Q: A proline sits in one of the target's strands, between a leucine and a valine, in a largely hydrophobic site bordered by helices. The target is a HIT domain-containing protein from Pseudomonas, possibly just one domain of it, and the binder is an antibody Fv.

Target: MFALDSRLQQDTLPVGDFPLCRLVLMNDAQYPWFILVPRRDEISELFQLDTDDQQQLWQETTALAEMLKDTFGADKMNVATLGNMVSQLHMHVIVRRCGFHADSDTHSTHIRTV

Starting design: VH: EVQLVESGGGLVQPGGSLRLSCAASGYSNGLFAINWVRQAPGKGLEWVGDILMLFGITNYNQNFKDRFTISRDKSKNTAYLQMNSLRAEDTAVYYCARSGIGGKHFNVLDYWGQGTLVTVSS VL: DIQMTQSPSSLSASVGDRVTITCRASESVYQYGRIFLNWFQQKPGKAPKLLIYSASTLQSGVPSRFSGSGSGTDFTLTISSLQPEDFATYYCHQNRGTPQAFGQGTKVEIK

The predicted pose of the binder on its target:
């Protein structure tokens, strides 16, 4: 029985379900930050998904990334899975629109918070 | 400014079908849901379902799931409510309402159209 | 499904009166660090208008005489000094669960 990790529940807003993944949005993030969570029990690693689910996860991840890049006019889409704080397998799909300060940034790489 | 305009209401016989449209303007990125809410004459508000405009993901009140289908045309920023096998009890004003998928107004019905009347009668 | 029960179903009041409307959810509407309880005003022939979201946060442009309170399953809308334009039907609404649900409404009438 699939259940979203309690820390993901606390930190995100529900958006909806793709065929495999639950889509959630990071609450109060400085930039659009989506997370896909495969609706499979006791999965913490990519290799624990069967081959069809791995392919489906990738299809949903790349489709989401493309839709978000187009929608936000993003400079970059960051896609990653990181399990440092939450062991449940989840894919981060993050819109990056760098706040470029060309007039101030020849010697620094600071990013504007908005 | 955000505007929602419903259309497609009218008189239909029991057993008939009707498609309602909700055209959204003033909000271009698709990161919102269009909700359908109906109100029978003299009665309260009943949520029918919604669709996330960018993703096409739908949610339904189970009372309507077998007869009603929500869809959208992303290029026209328009949601549709397809109603089949209509009954007299489906007579109502049908509203569309917007909700956001993030921020402080997450899932809050903050903008409403003016409604379109559907009358199901012999 | 989360059922919403509103009380009273109607009331009569005079301009200047303090009006209180209650709403009870069949289960908690708290999730994701938020309270998914909202209040709407509807005048005859018009669409509902959002007054309060997240139980107690006043929507932009809504007069400060409106306030909301409550937690868990029990919520209250208060109009501190009723004005002529406040005669309407008021609905509570939960947006935590699917289906979303409204209370049956409270009609506020001039006495």
């Amino acid at each position: 029985m699939f259940a979203l990790d309690s820390r993901l529940q606390q930190d995100t807003l529900p958006v909806g379900d793709f065929p495999l993944c639950r889509l959630v949005l990071m609450n109060d993030a400085q930039y659009p930050w989506f997370i896909l969570v495969p609706r499979r029990d006791e999965i913490s690693e990519l290799f624990q998904l069967d081959t069809d689910d791995q392919q489906q996860l990738w299809q949903e991840t790349t489709a989401l990334a493309e839709m978000l890049k187009d929608t936000f006019g993003a400079d970059k889409m960051n896609v990653a899975t990181l399990g440092n704080m939450v062991s449940q397998l989840h894919m981060h799909v993050i819109v990056r629109r760098c706040g470029f300060h060309a007039d101030s940034d020849t010697h620094s790489t600071h990013i504007r918070t908005v | 400014e955000v505007q929602l305009v419903e259309s497609g209401g009218g008189l239909v016989q029991p057993g008939g079908s009707l498609r309602l449209s909700c055209a959204a303007s003033g909000y271009s990125n698709g990161l919102f849901a269009i909700n359908w809410v109906r109100q029978a004459p003299g009665k309260g508000l009943e949520w029918v379902g919604d669709i996330l405009m960018l993703f096409g993901i739908t949610n339904y009140n189970q009372n309507f799931k077998d007869r009603f289908t929500i869809s959208r045309d992303k290029s026209k920023n328009t949601a549709y409510l397809q109603m089949n096998s209509l009954r007299a009890e489906d007579t109502a004003v049908y509203y569309c309402a917007r909700s956001g998928i993030g921020g402080k107004h997450f899932n809050v019905l903050d903008y409403w159209g003016q409604g379109t009347l559907v009358t199901v009668s012999s | 499904d989360i059922q919403m029960t509103q009380s009273p179903s109607s009331l009569s009041a005079s301009v200047g009166d303090r009006v209180t409307i209650t709403c009870r959810a069949s289960e908690s509407v708290y999730q994701y660090g938020r309270i998914f309880l909202n209040w709407f005003q509807q005048k005859p022939g018009k669409a509902p208008k959002l007054l309060i979201y997240s139980a107690s946060t006043l929507q932009s442009g809504v007069p400060s005489r409106f306030s909301g309170s409550g937690s868990g399953t029990d919520f209250t809308l208060t109009i501190s000094s009723l004005q002529p334009e406040d005669f309407a039907t008021y609905y509570c609404h939960q947006n935590r669960g699917t289906p979303q649900a409204f209370g049956q409404g409270t009609k506020v009438e001039i006495k």

How does the Fv sit on this site?

A: The structures and all effects on binding are computed, not measured. HC and LC mark heavy- and light-chain residues, numbered sequentially along each chain, and unprefixed residues belong to the target. CDR-H2 lies across strand and helix residues, while CDR-H3 and CDR-L1 meet around L13 and that proline, P14.

Q: Take HC G30P in CDR-H1 with LC G33N in CDR-L1. Neither glycine keeps a steady contact with the target. Does the pair tend to improve or spoil binding?

A: It tends to improve predicted binding, so this variant becomes the current lead. HC P30 rests against helix residues T71 and F72, LC N33 meets Q10, and HC L31 gains F34. Added contact and less flexible loops may both contribute, but the two replacements cannot be credited separately.

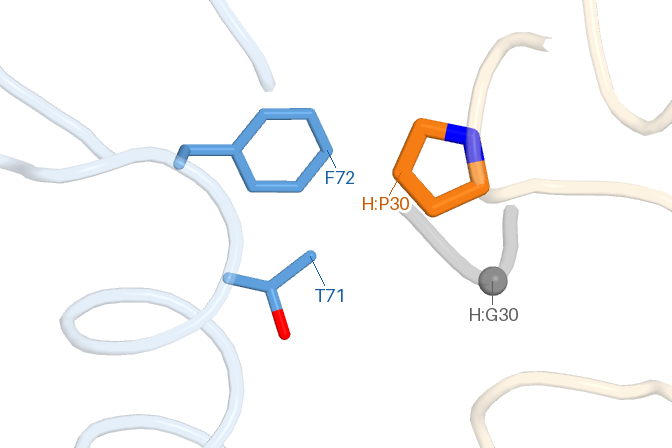
HC G30P beside T71 and F72, with the old side chain in gray, the new one in orange and target residues in blue. Each close-up shows one of several predicted models, with close polar atoms joined by dashes; the text goes by what most predictions agree on, which may be fewer bonds.

Q: HC G102 in CDR-H3 only grazes L13 and L25. Rate HC G102N: helps, hurts, or neutral?

A: It hurts predicted binding badly compared with the current lead, and no reliable pose emerges. There may be no room for a polar side chain beside these leucines, or the loop may need glycine's backbone freedom.

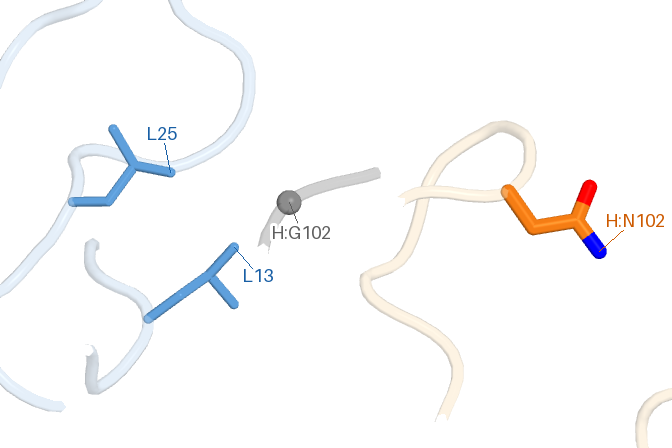
HC G102N laid onto the earlier pose, with L13 and L25.

Q: HC F55 in CDR-H2 nestles among V15, L23, F34, L64 and M67. Would you expect HC F55Y, together with HC G102E at the glycine by L13 and L25, to help the binder engage?

A: No, the pair should hinder engagement severely, and the variant cannot be placed with confidence. It brings a hydroxyl to a hydrophobic pocket and a charge to the leucines. Either could be costly, and their shares are unknown.

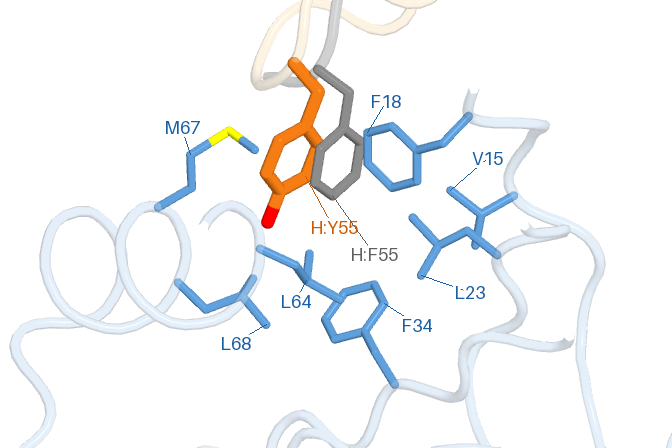
HC F55Y laid onto the earlier pose, with V15, F18, L23, F34, L64, M67 and L68.

Q: LC Y32 in CDR-L1 lies against L4, Q9 and P14. Comment on whether LC Y32D favours or disfavours binding.

A: It strongly disfavours binding in the model, leaving the pose uncertain. An aromatic ring is a good packing partner for proline and leucine, and a short, charged aspartate probably cannot stand in for it.

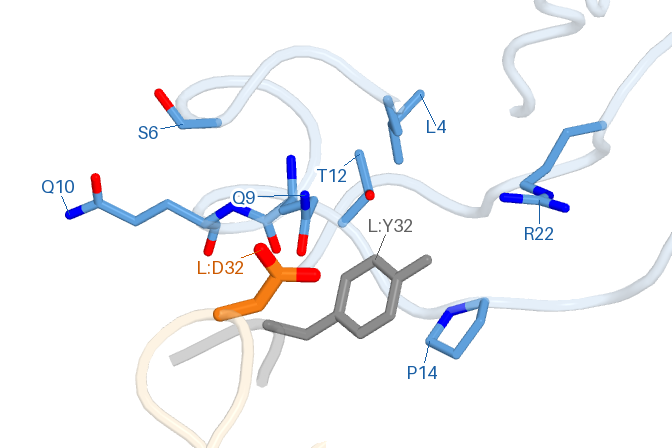
LC Y32D laid onto the earlier pose, with L4, S6, Q9, Q10, T12, P14 and R22.

Q: HC H105 in CDR-H3 has no lasting contact with the target. Does HC H105S tend to improve or spoil binding?

A: It tends to improve computed binding, and the serine is carried into the current lead. It makes no steady contact either, so any benefit is presumably indirect, perhaps through the shape of the loop.

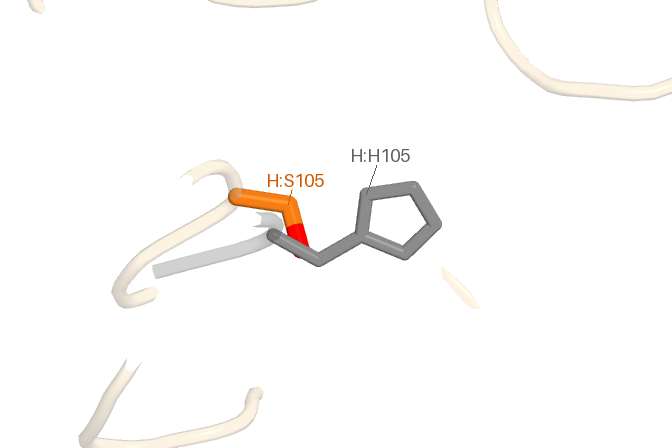
HC H105S, with no target residue close enough to draw.

Q: LC N33 currently touches Q10. Rate LC N33W: helps, hurts, or neutral?

A: It hurts greatly, by prediction, and gives no dependable pose. Glycine and asparagine are both accommodated here, which suggests that tryptophan is too bulky for this polar edge of the site.

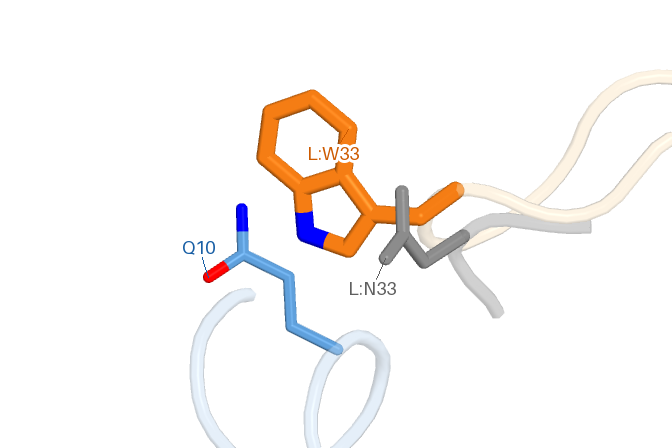
LC N33W laid onto the earlier pose, with Q10.

Q: HC L52 in CDR-H2 leans on V15. Would you expect HC L52Y to help the binder engage?

A: No, it should hinder engagement considerably. The tyrosine still reaches V15, but the Fv shifts. HC L54 gains M67, HC F55 gains F18 and HC I57 gains D17, while LC Y32 loses L4. The larger ring probably pushes the binder into a poorer fit despite the added contacts.

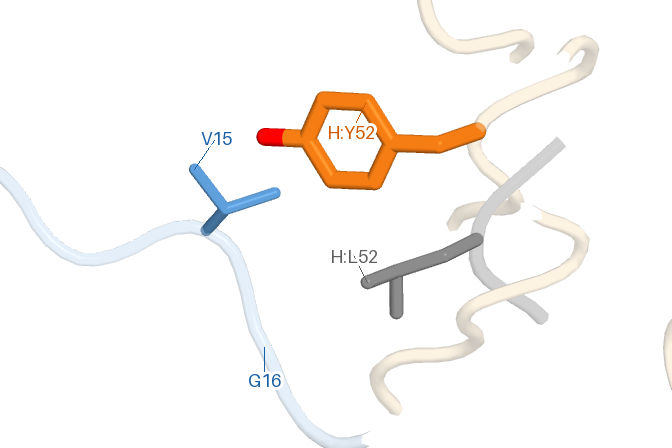
HC L52Y beside V15 and G16.

Q: HC L54, in the same loop, sits against T71. Comment on whether HC L54D favours or disfavours binding.

A: It is predicted to disfavour binding heavily, with no trustworthy pose. Aspartate would likely have to shed water against a mostly nonpolar helix face, with no positive charge to compensate.

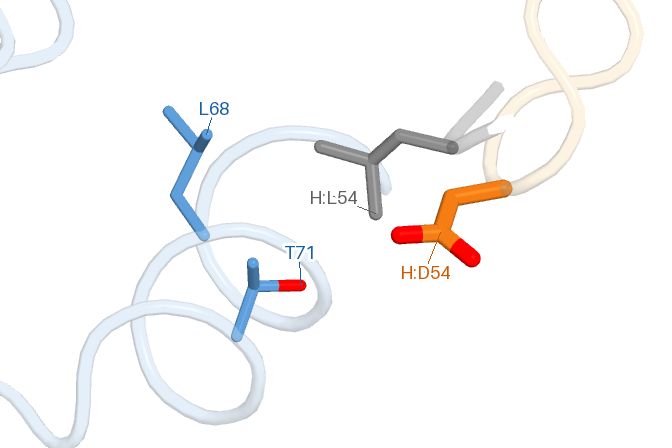
HC L54D beside L68 and T71.

Q: Return to LC Y32, which covers L4, Q9 and P14. Does LC Y32W tend to improve or spoil binding?

A: It tends to spoil predicted binding. The tryptophan hydrogen-bonds to the backbone of Q9 and T12, packs against Q10, L13 and P14, and bonds to N27 through its own backbone. HC F55 gains F18 and HC I57 gains D17 and L23, but the L4 contact goes and HC I101 loses V15. Those losses may outweigh the gains, though the contacts give no clear explanation.

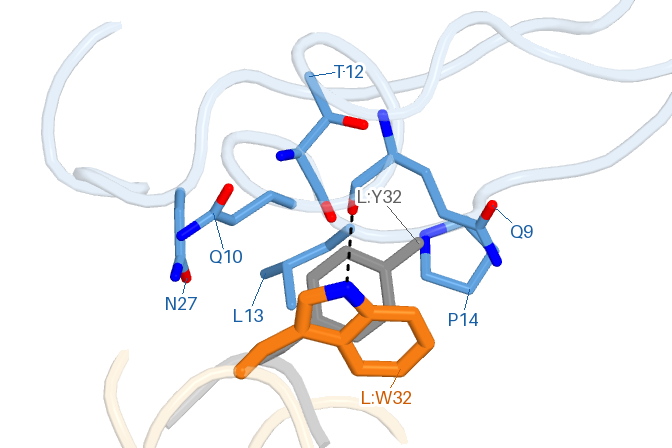
LC Y32W with Q9, Q10, T12, L13, P14 and N27, the old binder laid onto the new pose.

Q: Its neighbour LC Q31 just brushes Q9. Rate LC Q31N: helps, hurts, or neutral?

A: It hurts in the model. The asparagine skims Q9, T12 and P14, and the pose moves. LC Y32 trades L4 and P14 for Q10, and HC I57 picks up D17. Shortening this side chain may unseat the adjacent tyrosine.

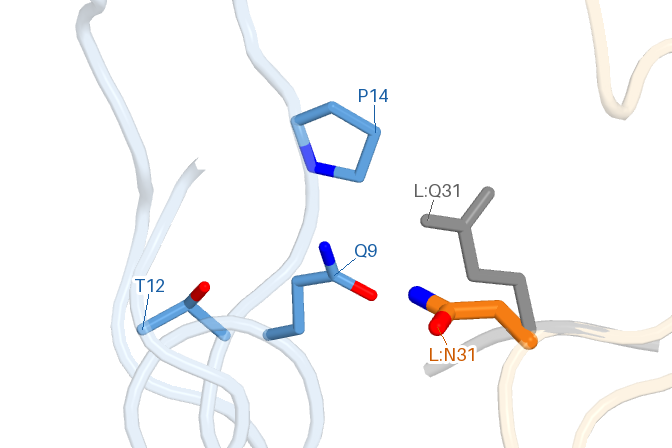
LC Q31N with Q9, T12 and P14, the old binder laid onto the new pose.

Q: HC M53 in CDR-H2 makes no consistent contact with the target. Would you expect HC M53L to help the binder engage?

A: No, it should hinder engagement markedly. The leucine has no steady contact either, while HC I57 gains D17 and LC Y32 loses L4. These small changes hardly explain so large an effect. Methionine may support the loop in a way that branched leucine cannot.

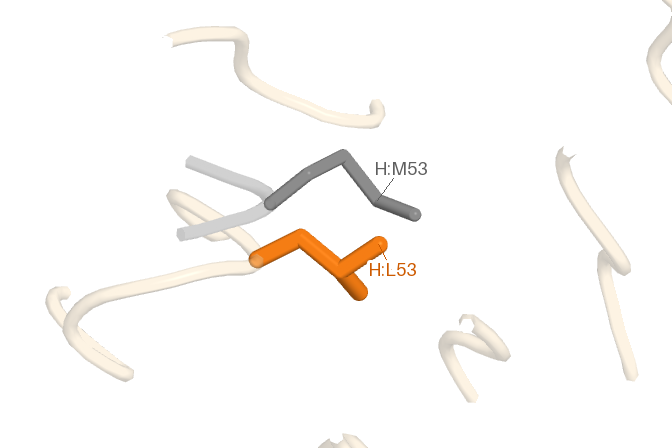
HC M53L, with no target residue close enough to draw.

Q: The current lead still has LC Q31 in faint contact with Q9. Comment on whether LC Q31E favours or disfavours binding.

A: It favours predicted binding and joins the current lead. The glutamate also only brushes Q9, and HC L31 loses F72, so the contacts do not account for the gain. Unlike asparagine, glutamate keeps glutamine's length, and its charge may suit the surroundings, although no salt bridge appears.

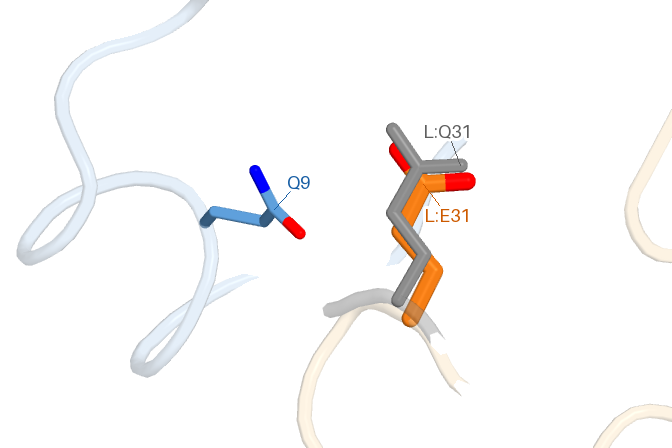
LC Q31E beside Q9.

Q: HC L54 touches T71, and HC F106 in CDR-H3 touches L13. Does HC L54F with HC F106Y tend to improve or spoil binding?

A: The pair tends to spoil computed binding. HC F54 spreads over M67, L68 and T71, and HC Y106 packs against L13 and P14 with a hydrogen bond to the P14 backbone. HC L31 regains F72, but HC F55 loses L68. The new phenylalanine may crowd its neighbour, though neither replacement is tested alone.

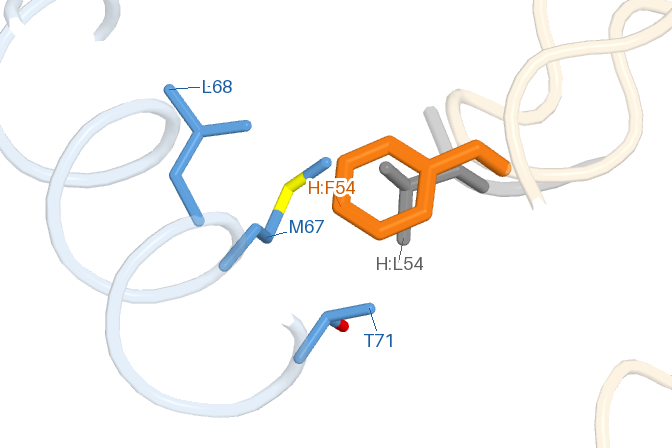
HC L54F beside M67, L68 and T71.

Q: The current lead retains HC F106 against L13. Rate HC F106H: helps, hurts, or neutral?

A: It helps, by prediction, and is carried forward. The histidine lies against L13 and P14 and hydrogen-bonds to the P14 backbone, while HC L31 regains F72. A compact ring that both packs and donates a hydrogen bond plausibly suits this strand. Tyrosine makes the same contacts, but its accompanying replacement prevents a fair comparison.

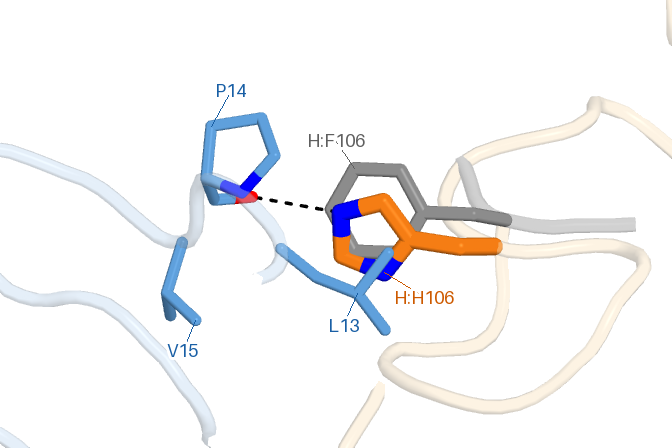
HC F106H beside L13, P14 and V15.

Q: Which design comes out best overall?

A: The one combining HC G30P, HC H105S, HC F106H, LC Q31E and LC G33N. It is predicted to bind far better than the start, with a confidently modelled interface.

Final design: VH: EVQLVESGGGLVQPGGSLRLSCAASGYSNPLFAINWVRQAPGKGLEWVGDILMLFGITNYNQNFKDRFTISRDKSKNTAYLQMNSLRAEDTAVYYCARSGIGGKSHNVLDYWGQGTLVTVSS VL: DIQMTQSPSSLSASVGDRVTITCRASESVYEYNRIFLNWFQQKPGKAPKLLIYSASTLQSGVPSRFSGSGSGTDFTLTISSLQPEDFATYYCHQNRGTPQAFGQGTKVEIK

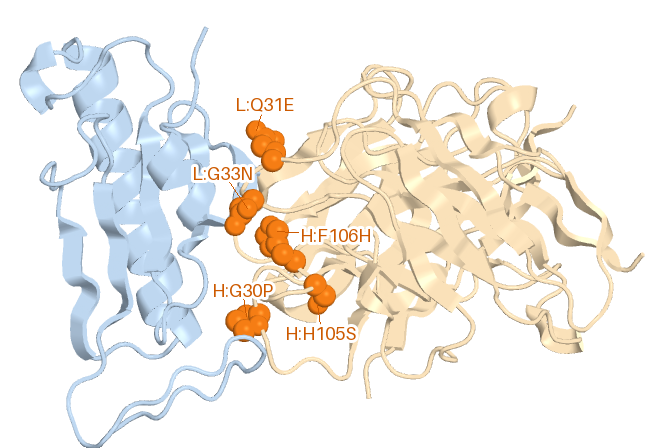
The whole final complex, with the target in pale blue, the binder in pale orange and side chains that differ from the start as orange spheres.

Q: What does this target want from a binder?

A: The predictions favour a hydrophobic CDR-H2, with HC F55 in the pocket formed by V15, F18, L23, F34, L64, M67 and L68. Around it, HC L52 and HC I101 cover V15, HC L54 meets T71, and HC I57 runs along G16 to F18. HC P30 and HC L31 add nonpolar packing on F72.

At L13 and P14, they favour rings of moderate size: tyrosine at LC 32, which also reaches L4 and Q9, and histidine at HC 106, which bonds to the target's backbone. LC R34 and LC F36 complete that patch. At the margins, they prefer glutamate at LC 31, serine at HC 105 and methionine at HC 53.

They argue against aspartate at HC 54 or LC 32, against replacing HC G102 with a polar residue, and against extra bulk at HC 52, LC 32 or LC 33. Added contacts alone are a poor guide, and the predictions tend to favour small adjustments that leave the existing packing in place.